The target is a DUF5590 domain-containing protein from Ligilactobacillus.

Target sequence: MYNRGKVFYGVEGLDAKNKEVYAIISENGKKISIYSKNKVIDQLKARQLVQQERNPKKITKLALGMYHNKPVWEVTYYNQNNKLCYDLLSLKDGHVMQSIQNI

Starting nanobody sequence: QVQLQESGGGLVQPGGSLRLSCAASGSTFSFRPLGWYRQAPGKQRELVAAITLVGDPNYADSVKGRFTISRDNAKNTVYLQMNSLKPEDTAVYYCTAERVLTNEKYWGQGTQVTVSS

The predicted pose of the binder on its target:
């Protein structure tokens, strides 16, 4: 349904060339995936996209994760009817990979 | 609702150039992947070029090095610069915009490009 069975840790940082990156780290710390921020949808753009296209009342989670080995933004929000919603967006291009409305 | 209008098509000799434009109304391009498709007579519609929300382009092999896609989000416009045109580029060209949160794709009405020797 949504990515509740897996926990990932997202961090922002710099690579060796002082370029901004996202690192997505598996729960056990053994798998690390690194993405250049200028090649992906950054946090601000992901928030703006959801705000503009969904008009949520409140975004309660906006976090990096992995879904089927692809990097994602996990977005949890309340809609204008106060129902909990979940969008899973591709980090690379912003396309929805899973959406659950009115939980 | 996004409404898309292409322009810039026409008749051109082989080796010539055209620049297609596509303007959006009713909604903004800012958060939409954009693209150009073409359909030649008797053929299926095919992707020509696409450009992501962050400006990262992708091209069909048949047009790489000759065509350039670009976007101007302030003008709600996407462009296709077509250089070194060949007769096989003759087609109706359609611009597209996607709504990424629903995966809906919107299409323009198309503009004819004819490359004739």

All structures and binding effects described here come from computation rather than measurement.

The first variant changes Arg99 to Gln and Asn103 to Pro in the binder's CDR3 (numbered sequentially along the chain). The starting design, its parent, cannot be placed reliably on the target, so neither residue has known contacts. Following these mutations, predicted binding is reduced. The variant also lacks a reliable pose, and the parent is kept.

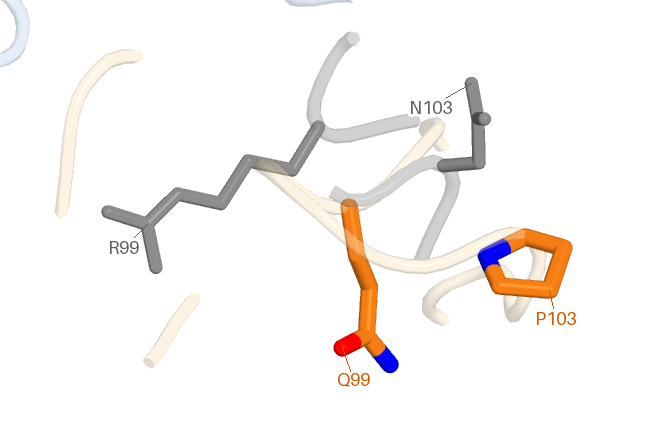
Arg99 to Gln and Asn103 to Pro are overlaid, old side chains gray and new ones orange, with no target residue (otherwise blue) near enough to draw. Here and below, any dashes link polar atoms that lie close in one sampled model; only those that persist from model to model count as bonds in the text.

Next, binder Pro33 to Leu in CDR1 is paired with Val100 to Pro in CDR3, again without known contacts. These changes leave predicted affinity about the same. One loop loses a backbone constraint and another gains one, but no clear binding mode emerges, and neither mutation is retained.

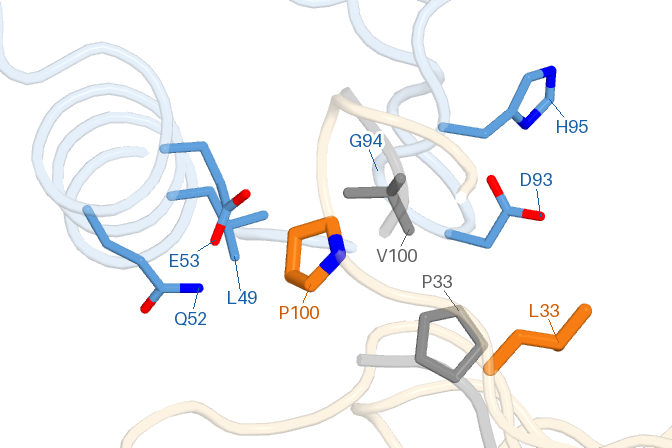
Pro33 to Leu and Val100 to Pro appear with target Leu49, Glu53 and His95.

Binder Thr52 to Asn in CDR2 and Asn103 to Arg are made in the same unplaced parent. Upon mutation, the complex is predicted to form more readily, and this variant becomes the parent. It has a defined pose, with Asn52 against target Asp93 and Arg103 grazing target His95. A positive charge may suit this loop, which carries an acidic residue, but neither mutation can be credited alone.

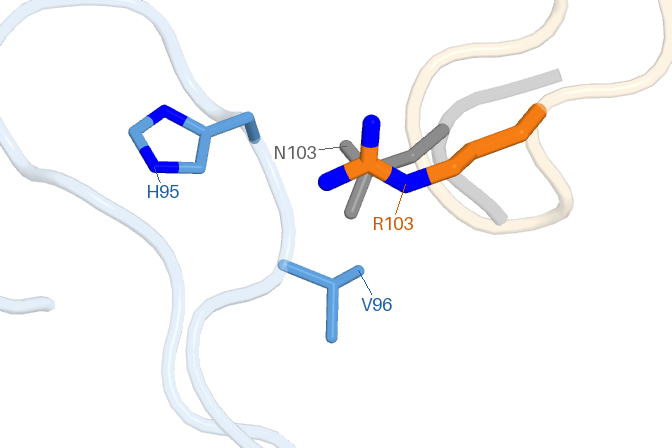
Asn103 to Arg appears with target His95 and Val96.

Binder Val54, which rests on target loop residues Lys39 and Val40, is changed to Thr, while Arg103, near target His95, returns to Asn. This variant is expected to bind far more weakly than the parent and is discarded. Its pose is uncertain. Threonine resembles valine in shape but may put a hydroxyl into a nonpolar contact, and the reversion could also contribute.

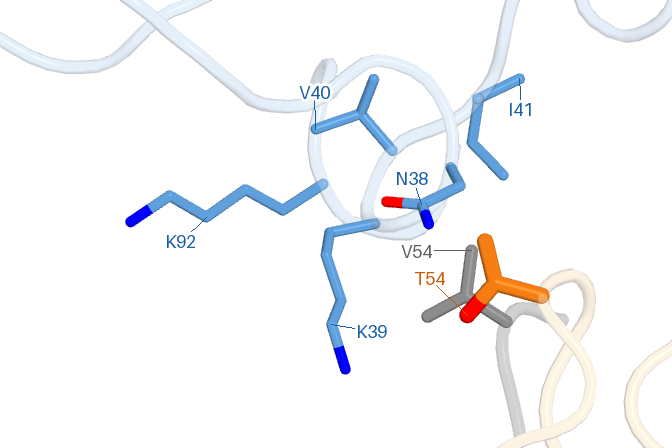
Val54 to Thr appears with target Lys39, Val40 and Ile41.

Leu53 to Glu and Val100 to Phe alter two hydrophobic binder residues. Leu53 lies against target Ile41 and Leu49, while Val100 meets target Leu49 and Gly94 and hydrogen-bonds through its backbone to target Glu53. The pair greatly hinders predicted binding and is dropped. No dependable pose remains, plausibly because a carboxylate is costly to bury and a phenyl ring crowds the space around Leu49.

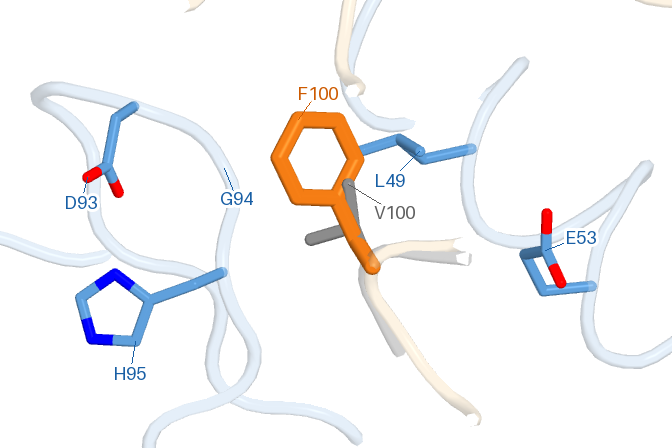
Val100 to Phe appears with target Leu49, Glu53 and Gly94.

Binder Leu53 to Val, at the same contact, is combined with Leu101 to Lys. Leu101 nestles among target Leu49, Val50, Glu53, Arg54, Leu89 and Val96, where a helix meets a strand, and its backbone bonds to Glu53. Following these mutations, modelled binding is sharply reduced, so the parent stays. The variant cannot be placed with confidence. Lysine probably suits this largely nonpolar pocket poorly, and valine may lack the reach of Leu53.

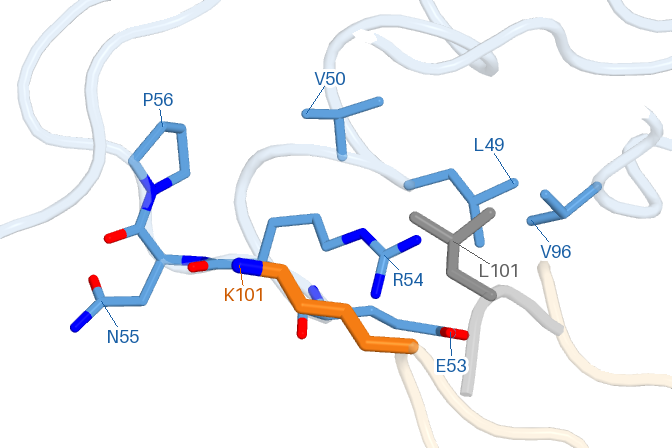
Leu101 to Lys is overlaid on the parent's pose beside target Leu49, Glu53 and Arg54.

Leu101 to Val shortens the binder residue in that pocket, and Thr102 to Ser trims a neighbor that only brushes target Glu53 and Arg54. Together they decrease predicted affinity and are not retained. The pose becomes uncertain, so contacts cannot show which of these conservative changes matters.

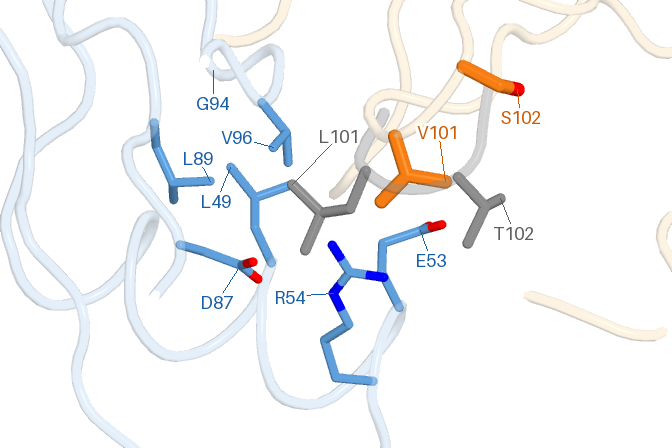
Leu101 to Val and Thr102 to Ser appear with target Glu53, Arg54 and Leu89.

Binder Leu53 to Ile, facing target Ile41 and Leu49, accompanies Arg99 to Pro. Arg99 lies along target Glu53 and hydrogen-bonds to its backbone. With these mutations, the complex is predicted to form much less readily, and the parent stands. The variant has no settled position. Proline cannot supply arginine's hydrogen bond and may distort CDR3, while isoleucine's different branching may disturb packing.

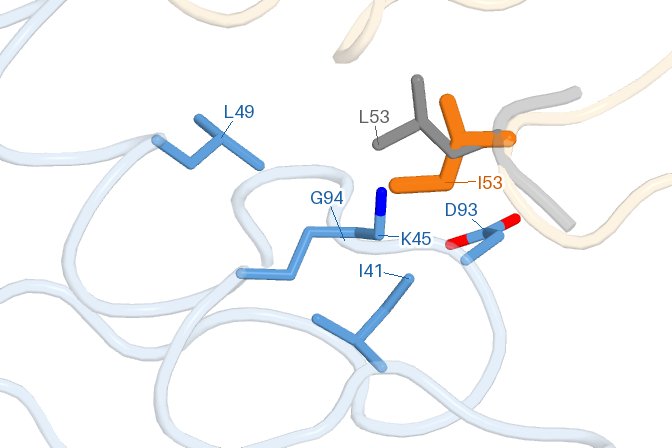
Leu53 to Ile appears with target Ile41, Lys45 and Leu49.

Asn52 to Arg and Arg103 to Lys change the binder residues beside target Asp93 and His95, respectively. This variant is expected to bind more weakly than the parent and is set aside. Without a trustworthy pose the cause is unclear, but adding positive charge near Asp93 is evidently not enough in this combination.

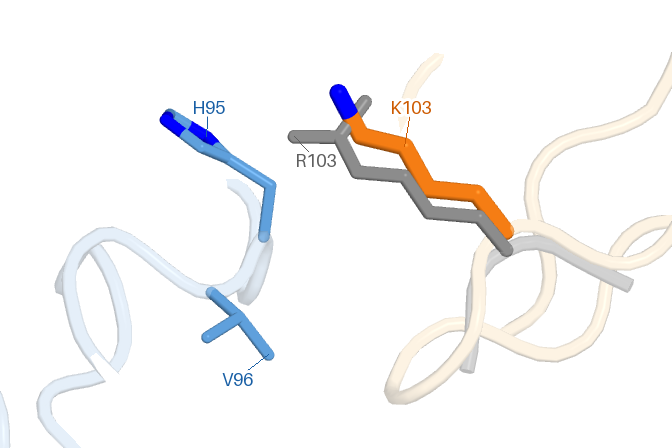
Arg103 to Lys is overlaid on the parent's pose beside target His95 and Val96.

Binder Leu53 to Ile recurs with Arg99 to Gly, again altering contacts with target Ile41, Leu49 and Glu53. For this binder, the pair hinders predicted binding and is dropped. The pose is again unresolved. The loss is smaller than with proline, which suggests that a flexible position 99 is less disruptive than a constrained one.

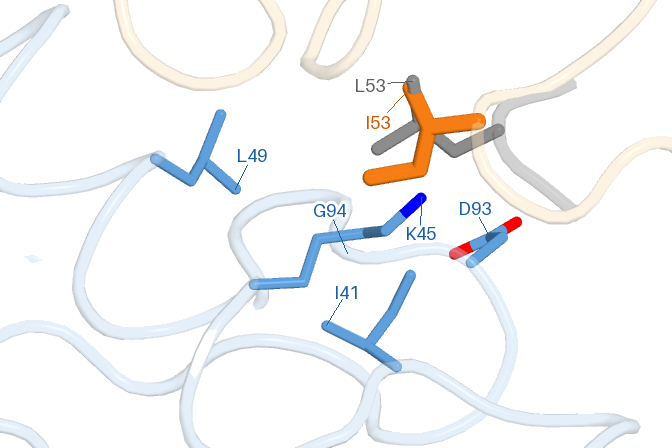
Leu53 to Ile is shown among target Ile41, Leu49 and Asp93.

Leu53 to Phe enlarges the binder side chain on target Ile41 and Leu49, while Thr102 to Gly removes one that skims target Glu53 and Arg54. Following these mutations, computed binding falls steeply, and the parent remains. No reliable complex is obtained. The ring may be too bulky for the patch, or glycine may loosen CDR3.

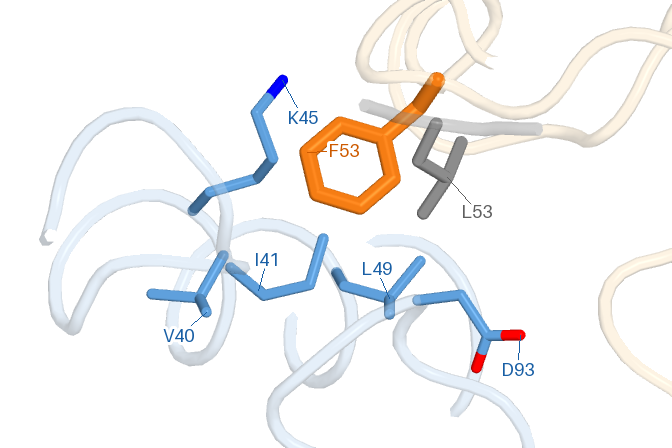
Leu53 to Phe is overlaid on the parent's pose beside target Ile41 and Leu49.

Binder Leu101 to Phe, in the pocket by target Leu49 and Leu89, is paired with Arg103 to Glu, near target His95. The changes decrease predicted affinity and are discarded. The new contacts are uncertain, but the ring may fit awkwardly, and glutamate may be repelled by nearby target Asp93.

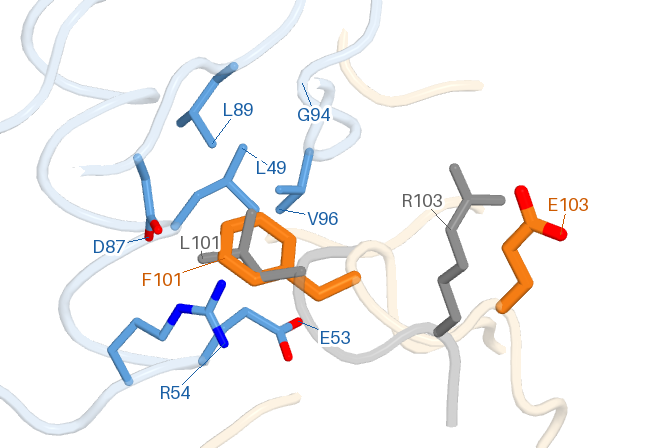
Leu101 to Phe and Arg103 to Glu appear with target Leu49, Leu89 and Val96.

Binder Asn52, beside target Asp93, is changed to Tyr, and Val100, which touches target Leu49 and Gly94 and bonds to Glu53, is changed to Pro. The complex is then predicted to form far less readily, so the parent is kept. The binding mode is no longer defined. Proline has no amide hydrogen to offer Glu53, a likely cost, although tyrosine's bulk may add to it.

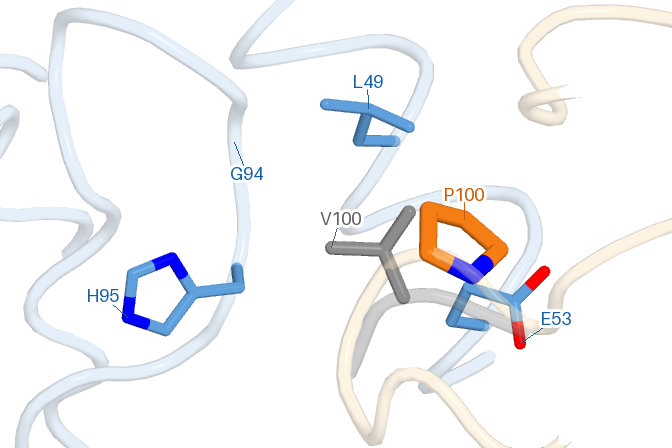
Val100 to Pro appears with target Leu49, Glu53 and Gly94.

Phe31 to Leu in CDR1 is combined with Thr102 to Val. Binder Phe31 lies on target helix residues Lys45, Gln48 and Gln52, whereas Thr102 hardly reaches target Glu53 and Arg54. This variant is expected to bind far more strongly, and it becomes the parent. Leu31 keeps Gln48 and Gln52 but exchanges Lys45 for Leu49, and Val102 packs against Glu53 and bonds to it through its backbone. Better nonpolar packing and a better-seated CDR3 could both contribute, though this comparison cannot separate them.

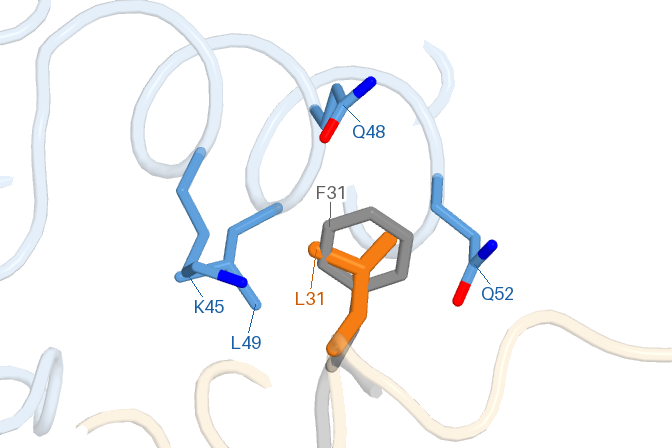
Phe31 to Leu appears with target Lys45, Gln48, Leu49 and Gln52.

In the new parent, Val100 to Pro and Val102 to Thr alter two residues whose backbones bond to target Glu53. Val100 also touches target Leu49. The pair hinders predicted binding and is dropped. Pro100 makes only glancing contacts, Thr102 makes no steady ones, and binder Leu101 also loses its bond to Glu53. Binder Arg99 and Arg103 gain salt bridges to target Glu53 and Asp93, respectively, which apparently cannot replace the backbone's hold on the glutamate.

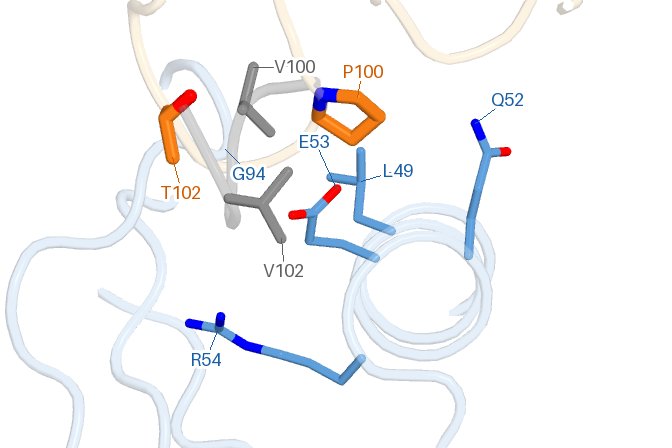
Val100 to Pro and Val102 to Thr appear with target Leu49, Gln52 and Glu53.

Arg99 to Ile and Arg103 to Trp replace two binder arginines, the first resting on target Glu53 and the second now bonded to the backbone of target Val96. Following these mutations, predicted binding is greatly reduced, and the parent stays. The variant finds no convincing pose, suggesting that at least one position favors a long, charged side chain over a hydrophobic one.

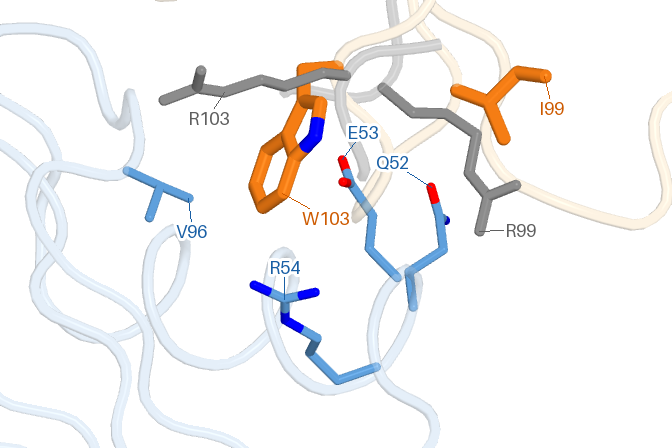
Arg99 to Ile and Arg103 to Trp are overlaid on the parent's pose beside target Glu53 and Val96.

Binder Thr28, lightly touching target Gln52, is changed to Leu, and Arg99, against target Glu53, to His. These changes decrease modelled affinity and are not retained. Leu28 packs against Gln52 and His99 still meets Glu53, but binder Leu31 loses Gln52 and Ser30 loses its backbone bond to target Lys45. The new CDR1 contact may come at its neighbors' expense.

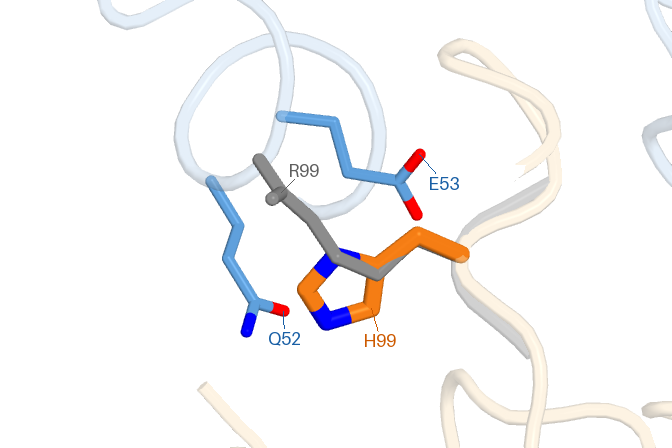
Arg99 to His appears with target Gln52 and Glu53.

Binder Arg99 to Asn, beside target Glu53, accompanies Leu101 to Phe in the pocket by target Leu49 and Leu89. Upon mutation, the complex is predicted to form less readily, so the parent stands. Asn99 hydrogen-bonds to Glu53, Phe101 touches the same residues as leucine did, and binder Asp56 gains a salt bridge to target Lys39. However, binder positions 100 to 102 all lose their backbone bonds to Glu53, perhaps because the larger ring displaces the loop.

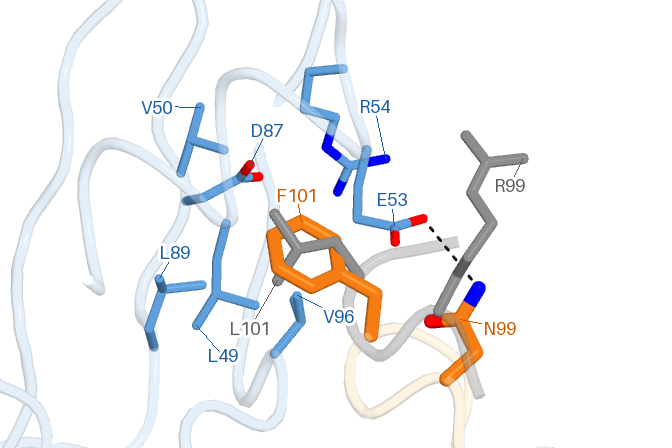
Arg99 to Asn and Leu101 to Phe appear with target Leu49, Glu53 and Leu89.

Asn52 to Arg replaces a binder residue that now only grazes target Asp93, and Leu101 to Val shortens the pocket residue. This variant is expected to bind more strongly than the parent and replaces it. Arg52 has no steady target contact. Val101 gives up target Val50 and Val96 but keeps Leu49, Arg54, Leu89 and its packing and backbone bond with Glu53. Binder Glu98 gains a hydrogen bond to target His95, the Leu53 backbone gains one to target Lys45, and Ser30 switches from Lys45 to target Gln52. The binder may therefore settle differently, though neither mutation is isolated. Each appeared earlier in a variant with weaker predicted binding, so the parent and the accompanying mutation seem to matter.

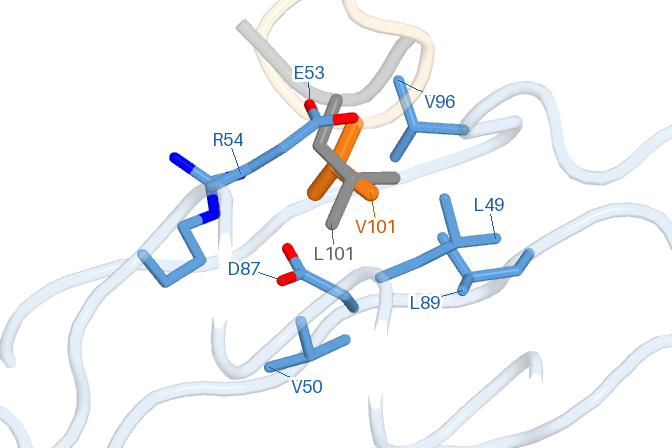
Leu101 to Val appears with target Leu49, Glu53, Arg54 and Leu89.

This last variant is the best overall, with a confidently modelled interface and far stronger predicted binding than the start. It carries Phe31 to Leu, Thr52 to Arg, Leu101 to Val, Thr102 to Val and Asn103 to Arg.

Final sequence: QVQLQESGGGLVQPGGSLRLSCAASGSTFSLRPLGWYRQAPGKQRELVAAIRLVGDPNYADSVKGRFTISRDNAKNTVYLQMNSLKPEDTAVYYCTAERVVVREKYWGQGTQVTVSS

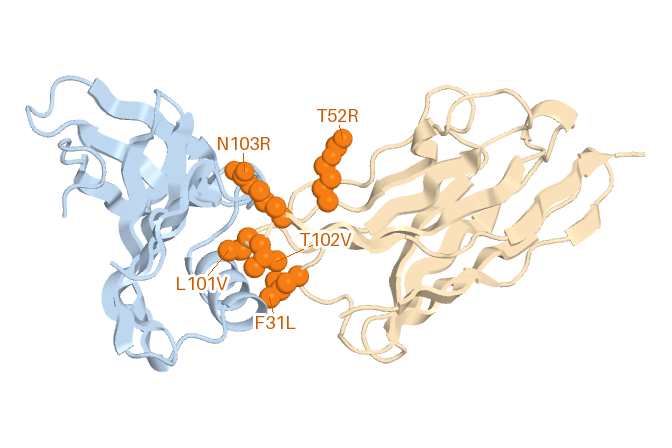
The final complex shows the target in pale blue, the binder in pale orange and side chains that differ from the start as orange spheres.

Against this target, the predictions favor a CDR3 whose backbone at positions 100 to 102 hydrogen-bonds to target Glu53, with compact valines covering target Leu49, Arg54 and Leu89. Flanking arginines at binder positions 99 and 103 reach the target backbone at Glu53 and Val96. Aliphatic residues complete the interface: binder Leu31 on the target helix, Leu53 on target Ile41 and Leu49, and Val54 on the loop from target Lys39 to Ile41.

The predictions disfavor proline at binder positions 99 and 100, aromatic rings at 100 and 101, charge at 53 and 101, and even conservative replacements of Leu53, although each warning rests on paired mutations. They also favor preserving the backbone bonds to target Glu53 over trading them for extra salt bridges.